# Minibinder mutations against an LprI family protein

This site posed a mixed chemical problem: nonpolar side chains that could be buried lay among amides, hydroxyls and charges that need water or a polar partner, and helical surfaces bordered a glycine-containing loop with exposed backbone. The target was a lysozyme inhibitor LprI family protein from Pseudomonadota, possibly a single domain of it, and the binder had 67 residues.

Target sequence: MYIPCQRISWMLGTAMSMALPSAQAATACEDKAQNQAQLTACAAADLKQANARLNQLYREMQTRLSGDQRTVKLLVDAQKKWLGFRDAECALQTVRTTGGSIQSMNVASCLAALTQSRAKDFENLLGCSLAAGEQERASCAIPREASR

Starting binder: GLNLSSWQKRIFFKYLKVQLPPEVRKAVAEGDPEARKYVVKLIMKDFGIKSEEEAREVLEMFIESLR

Structure prediction before any mutation:
Amino acid sequence: MYIPCQRISWMLGTAMSMALPSAQAATACEDKAQNQAQLTACAAADLKQANARLNQLYREMQTRLSGDQRTVKLLVDAQKKWLGFRDAECALQTVRTTGGSIQSMNVASCLAALTQSRAKDFENLLGCSLAAGEQERASCAIPREASR
Amino acid sequence: GLNLSSWQKRIFFKYLKVQLPPEVRKAVAEGDPEARKYVVKLIMKDFGIKSEEEAREVLEMFIESLR
């Protein structure tokens, strides 16, 4: 258990109710922004940071799966489909602002939120073996150490 | 009417707080018709909202958020 259940960031149905962090965690960048261009730059920077974190976790998972080609293929396929989902979901969530000057900020903010949520999923997968007993560790998709 | 998700409201309201000087925000909250016309047109342009009625709904939500 990581975050209290009283977060209410979701309006898109039940499947979204737990995974997204609150986008209300405003950065110092957003608090200092004085115009739309600066707000857009803040959103772009947040997305860049979220992507970097996700890629770091993804590489760690691949390292732990060295020698387990079957599981690597499952991870690669899941991530490819997730990227397609992320892009499609954010296009849907921002459809009403298409053509407005806010669009790039709106899309980048959506992408950052979903990417941060995916990173949390990867953190949970990587942390499975640390929290589990011996029998439960054998059931974790991502082992604690690199496979042979 | 227009339904905005919680995260869309945060983005829209943060944008409006940055784009609108405090004097304009006060004027729309007090019901100044020229300030409200101006902000409705700005919402239509910057958010890509083609319906004036929907833009007024966004403005009313924003005014409520200032209370």

All structures and outcomes here came from computational modelling of the complex, not from measurement.

At the start, the binder's first helix laid W7, Q8, I11, F12, K14, Y15 and V18 across the site. From its third helix, D46 hydrogen-bonded to target S101 and I102, while F47 rested against target I102. Mutations were always in the binder. Each step was built on and compared with the reference, the best design up to that point.

## Step 1: R10A+Q19F

R10A+Q19F underperformed the starting design in silico. In the first helix, R10 had lacked a steady target contact and Q19 had only grazed target Q36. The mutant could not be placed on the target with confidence, and the sparse original contacts did not explain why.

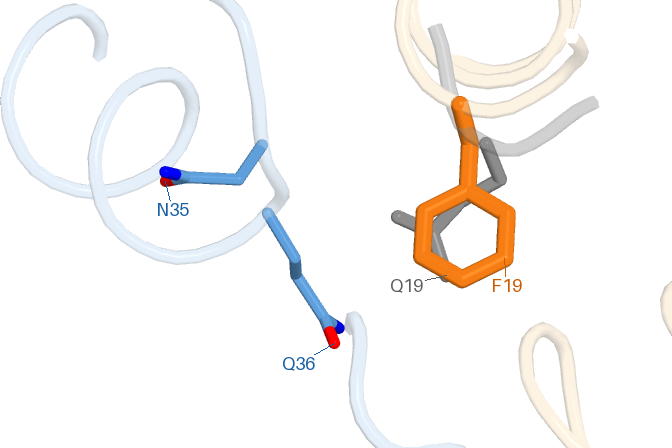
Binder Q19F near target N35 and Q36, with the old side chain in gray, the new one in orange and target residues in blue. Only one of the repeated predictions is pictured each time, with dashes for its possible hydrogen bonds; the text goes by what most predictions agree on, which may be fewer bonds.

## Step 2: Y15M+G48A

Y15M+G48A came out about level with the reference and was not kept. Y15 had lain against target Q36 and I102, and the flexible methionine also reached L39 and M105. In the loop after the binder's third helix, A48 met target T97. Binder I11 added contact with target I102, and D46 a hydrogen bond to target Q36, yet the wider footprint brought no net predicted benefit.

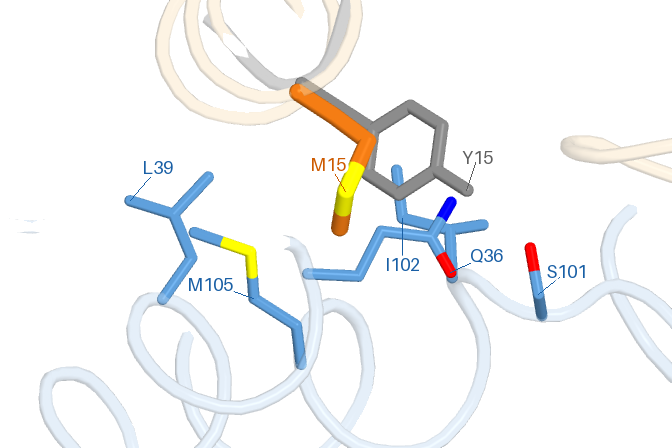
Binder Y15M among target Q36, L39, S101, I102 and M105.

## Step 3: G48A

G48A alone outperformed the reference in silico by a large margin and replaced it. Glycine had only skimmed target R96, T98, G99 and G100, whereas alanine set a methyl group against T97. It probably filled a small gap and may also have stiffened the binder's loop. By inference, Y15M had cancelled this benefit in step 2.

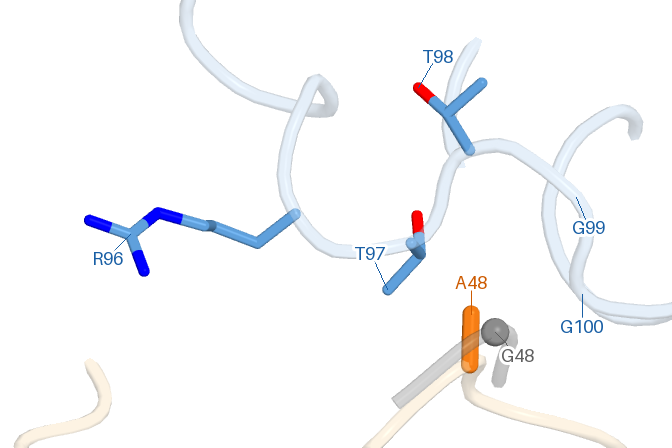
Binder G48A beside the target loop from R96 to G100.

## Step 4: V18I+F47M

With V18I+F47M, the design underperformed heavily in silico. V18 had nestled among target A33, Q34, N35 and L39, and F47 had covered target I102. Both replacements were hydrophobic but differently shaped, and no reliable binding mode emerged. The loss could not be assigned to either one.

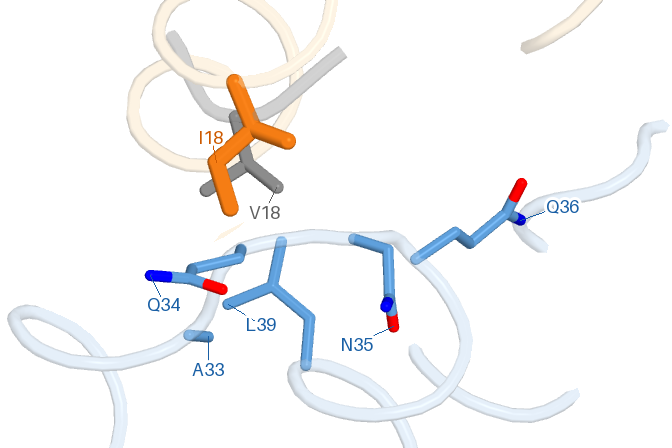
Binder V18I with target A33, Q34, N35, Q36 and L39.

## Step 5: F47I

F47I also underperformed by a wide margin in silico. It traded the flat ring against target I102 for a shorter, branched side chain, and the predicted placement became uncertain. In this background, the ring apparently gave support that isoleucine did not.

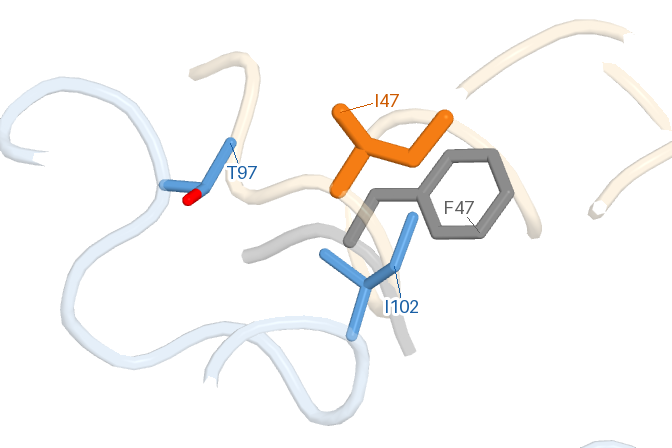
Binder F47I near target T97 and I102.

## Step 6: R10Y+A48S

The R10Y+A48S mutant underperformed in silico. Y10 formed a hydrogen bond to target E30, where arginine had held no steady contact. S48 stayed against target T97 and added a hydrogen bond to the backbone of T98. Polar groups give up water to form such bonds, which may be why these brought no gain.

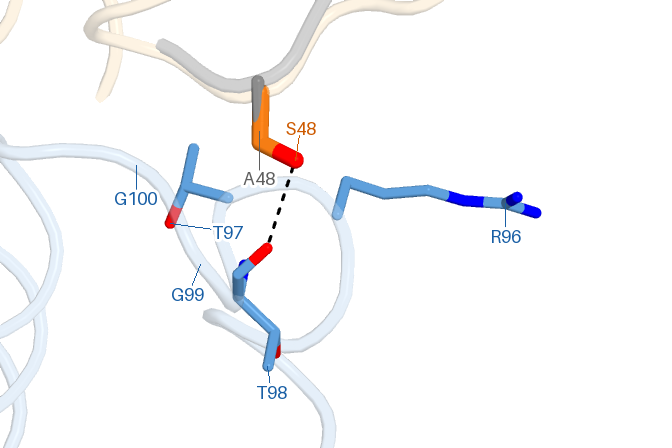
Binder A48S alongside target residues R96 to G100.

## Step 7: R10L+A48N

In silico, R10L+A48N underperformed the reference. Position 10 remained without a steady partner. N48 bonded to the target's T98 backbone and touched G99, but gave up alanine's contact with T97. Binder I11 exchanged target M105 for N106, and D46 lost a hydrogen bond to target S101. The larger amide may have disturbed its neighbours, though its effect was not separated from that of R10L.

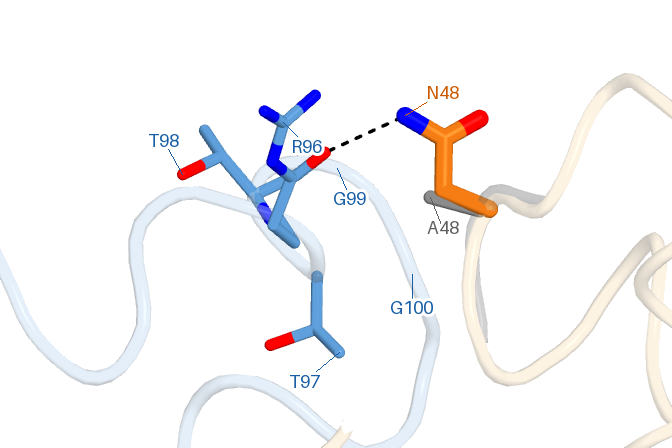
Binder A48N at the target's R96 to G100 loop.

## Step 8: F12G

F12G underperformed severely in silico. From the first helix, F12 had spanned target T97 and I102, while glycine was left just brushing I102. Removing the ring presumably opened a cavity, and glycine's flexibility may also have weakened the helix.

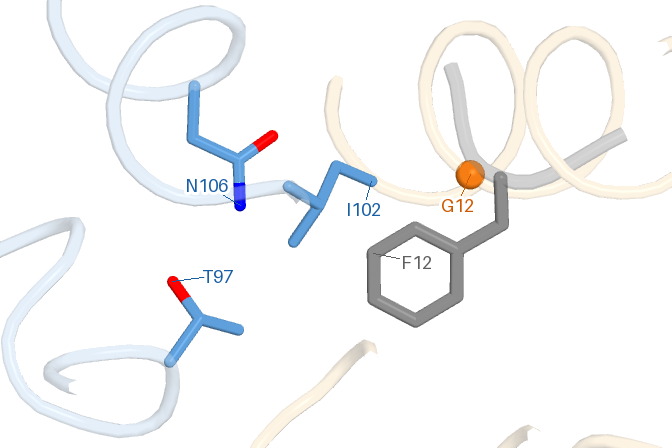
Binder F12G with target T97, I102 and N106.

## Step 9: K14Y+Y15V

A large in silico underperformance followed K14Y+Y15V. In the reference, K14 formed a salt bridge with target E30, and Y15 hydrogen-bonded to target Q36 while lying against Q36, I102 and M105. The pair removed both the positive charge and the long reach at position 15, and the model found no dependable arrangement. Either change could have been responsible.

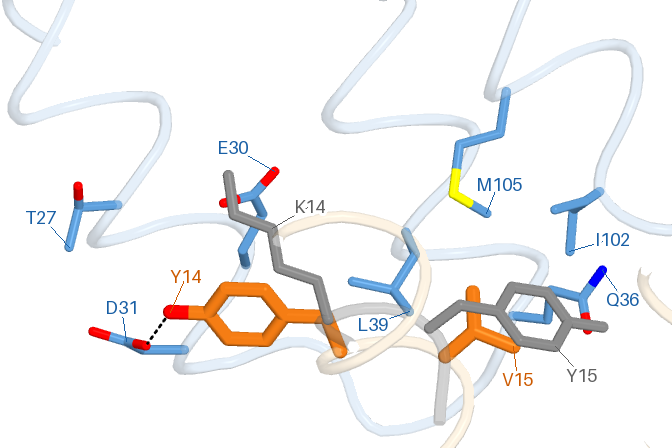
Binder K14Y+Y15V with target residues including E30, D31, Q36, I102 and M105.

## Step 10: R10P+A48I

R10P+A48I fell far short, underperforming the reference in silico. The complex could not be modelled with confidence. R10 had no steady contact to lose, but proline lacks the backbone NH that a helix needs, and isoleucine put a bulky branch where alanine had met target T97. Both were plausible causes.

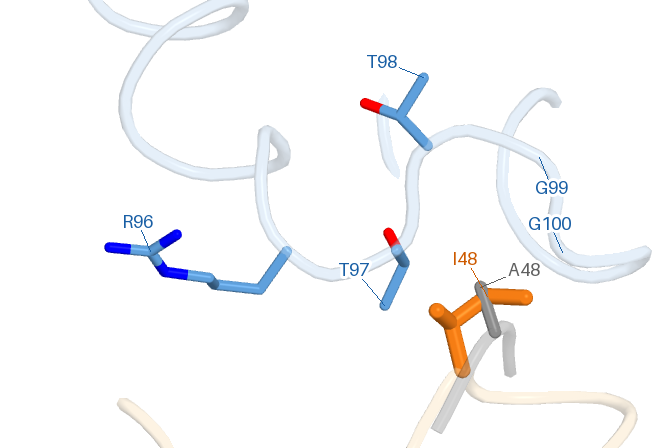
Binder A48I next to target R96, T97, T98, G99 and G100.

## Step 11: A48M

On its own, A48M underperformed in silico. Methionine kept the contact with target T97 and extended over G99 and G100. Covering more of the loop did not help, which suggested that this spot suited a methyl group better than a long, flexible chain.

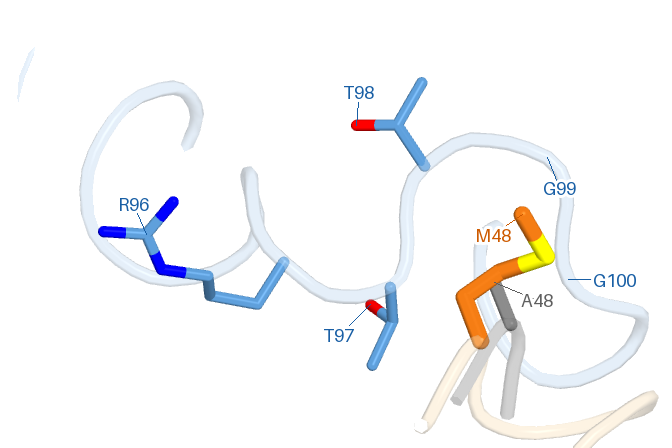
Binder A48M against the target loop spanning R96 to G100.

## Step 12: F47W

The F47W design underperformed in silico. Phenylalanine had touched target I102, and the larger indole also reached T97 and N106, but the binder shifted on the target. Binder F12 lost both T97 and I102, and the K14 salt bridge moved from target E30 to D31. Tryptophan seemed to win its contacts at the expense of F12.

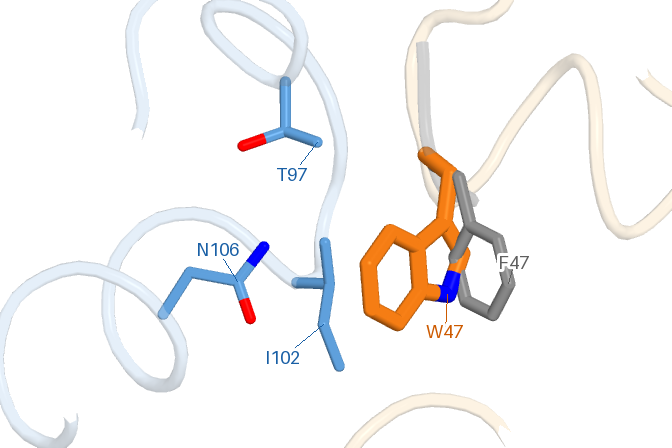
Binder F47W near target T97, I102 and N106, with the old binder overlaid on the new pose.

## Step 13: F12K+A48V

F12K+A48V underperformed the reference sharply in silico. Like glycine before it, K12 lost target T97 and hardly reached I102. V48 still touched target T97, but binder D46 lost its backbone hydrogen bond to I102. The result fitted a need for a large nonpolar group at position 12, although the branched valine may have contributed.

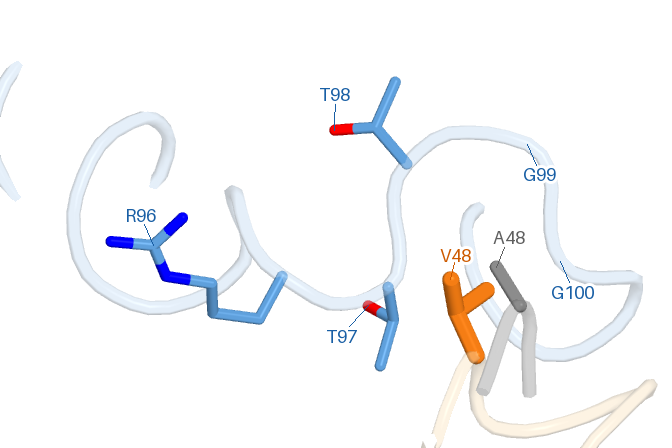
Binder A48V facing target residues R96 to G100.

## Step 14: L4Y+R10Q

L4Y+R10Q outperformed the reference in silico, and both mutations were carried forward. Y4, in the loop before the first helix, came lightly against target R96, where leucine had made no steady contact. Position 10 had no steady partner before or after. Binder I11 gained target N106, while D46 lost a hydrogen bond to target S101. These small changes did not clearly account for the improvement.

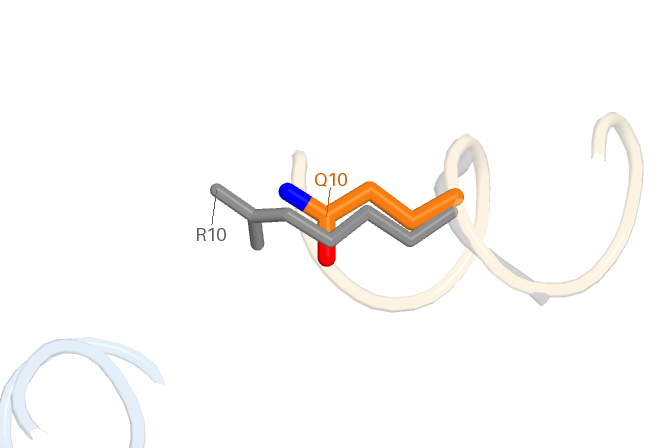
Binder R10Q, with the old binder overlaid on the new pose and no target residue close enough to draw.

## Step 15: W7R+Q8E

The reference was outperformed in silico by W7R+Q8E, which took its place. By this stage, W7 simply lay against target S109 and C110. R7 kept those contacts and hydrogen-bonded to target Q93, S109 and N106, including the N106 backbone. E8 retained glutamine's hydrogen bond to N106 and added close contact with it. Binder D46 regained its bond to target S101 but lost some packing there, and Y15 lost target M105.

Arginine's long stem and hydrogen-bond donors plausibly suited this patch of amides and hydroxyls, but the credit belonged to the pair.

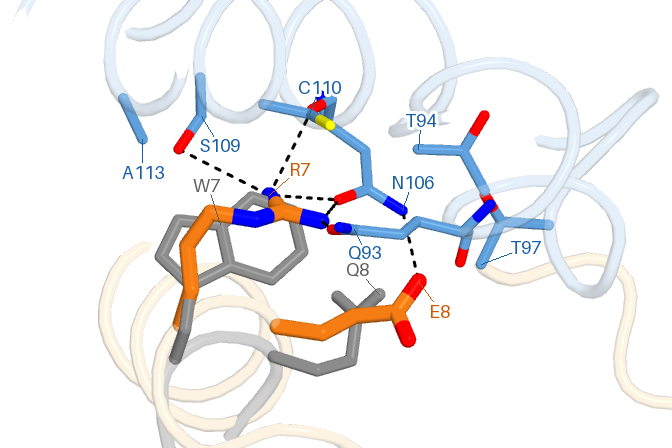
Binder W7R+Q8E with target residues including Q93, N106, S109 and C110.

## Step 16: Y15L

Y15L underperformed the new reference in silico. Leucine still touched target Q36 and I102 but had no hydroxyl to bond with Q36. Binder Q19 picked up a hydrogen bond to that residue, while I11 lost target S109. Tyrosine's combination of ring and polar tip appeared to fit this mixed surface better.

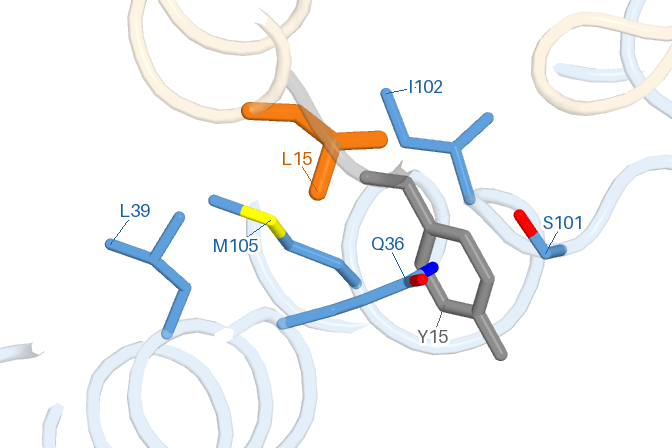
Binder Y15L beside target Q36, L39, S101, I102 and M105.

## Step 17: Y15L+D46Q

Y15L+D46Q underperformed greatly in silico. L15 touched target Q36, L39 and I102, again without the hydrogen bond. Q46 preserved the backbone pairing with target S101 and I102 but lost aspartate's additional bond to S101. A salt bridge between E54, in the binder's fourth helix, and target R96 also disappeared. Since Y15L alone had cost less, D46Q probably added to the loss, perhaps because the short carboxylate suited the serine better.

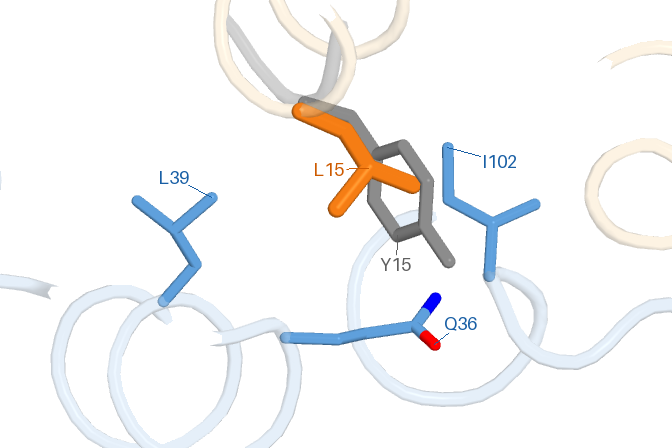
Binder Y15L with target Q36, L39 and I102, the old binder overlaid on the new pose.

## Step 18: Y15L+F47I

Y15L+F47I roughly matched the reference in silico and was not adopted. L15 lay against target Q36, L39 and I102 without tyrosine's hydrogen bond, and I47 kept the contact with I102. Binder Q19 bonded to target Q36 and K45 paired backbones with target S101, while the bridge from E54 to target R96 was lost.

Each mutation had underperformed alone, F47I in an earlier background. The new bonds may have compensated, and the ring at position 47 was evidently not always required.

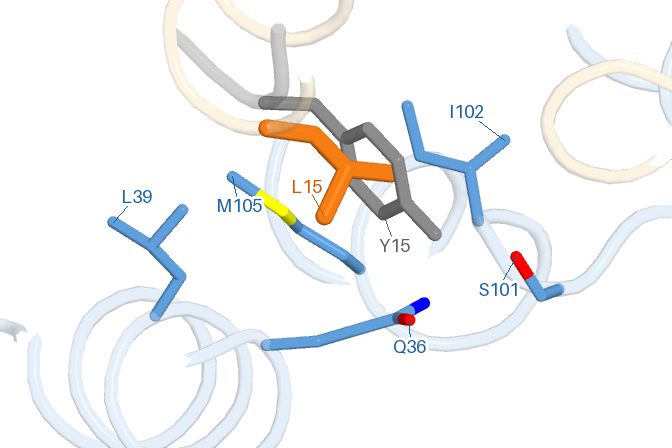
Binder Y15L from this pair, near target Q36, L39, S101, I102 and M105.

## Step 19: Q10R

Restoring arginine with Q10R made no appreciable difference in silico, so Q10 stayed. Unlike glutamine, R10 formed a salt bridge with target E30, but K14 moved from E30 to D31 and E8 lost some packing against target N106. The charge pairs seemed to rearrange without net benefit. This hinted that L4Y had mattered more in step 14, though it was never tested alone.

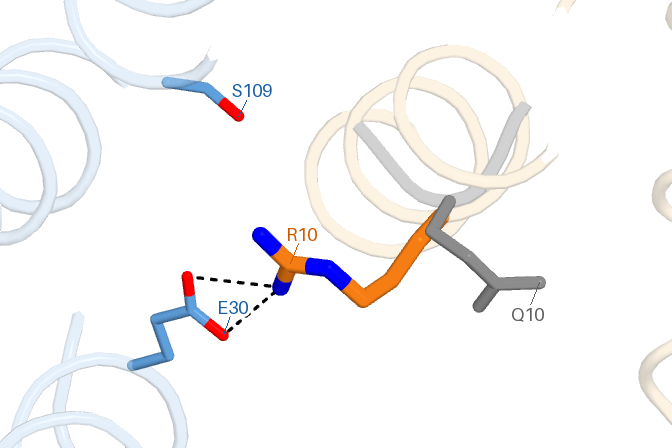
Binder Q10R with target E30 and S109.

## The resulting design

The best design came from step 15 and carried L4Y+W7R+Q8E+R10Q+G48A. It far outperformed the start in silico, with a confidently predicted interface.

Final binder: GLNYSSREKQIFFKYLKVQLPPEVRKAVAEGDPEARKYVVKLIMKDFAIKSEEEAREVLEMFIESLR

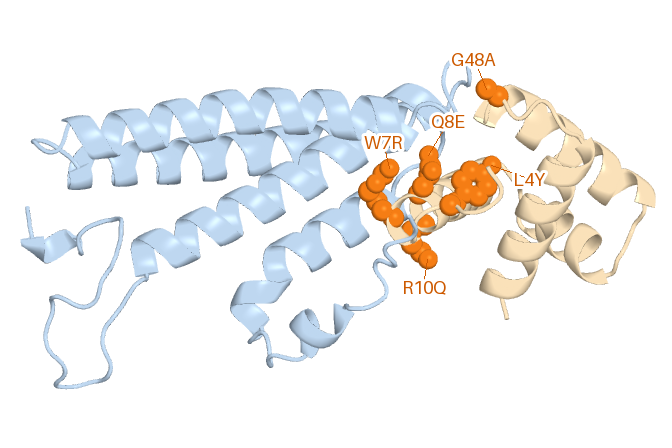
The whole final complex, with the target in pale blue, the binder in pale orange and side chains changed from the start as orange spheres.

## What the predictions favored

The predictions favored a nonpolar centre around target I102, built from binder I11, F12, Y15 and F47. Position 12 did best with its large ring, and position 15 with a ring whose hydroxyl could reach target Q36. Phenylalanine was the dependable choice at 47, where isoleucine was tolerated only in a later design with Y15L. At the target's loop, the models preferred alanine at 48 against T97 and aspartate at 46 beside S101.

Around that centre, they favored R7 with E8 at the target's polar Q93, N106 and S109 patch. The best design also kept K14 and E54 opposite target E30 and R96, and V18 by target L39, though none of these was varied alone. Position 10 contributed little directly.

The modelling argued against glycine or lysine at 12, tryptophan at 47, glutamine at 46, and anything tested at 48 that was larger than alanine. Extra contacts were no guarantee of better predicted binding, especially when they displaced existing ones.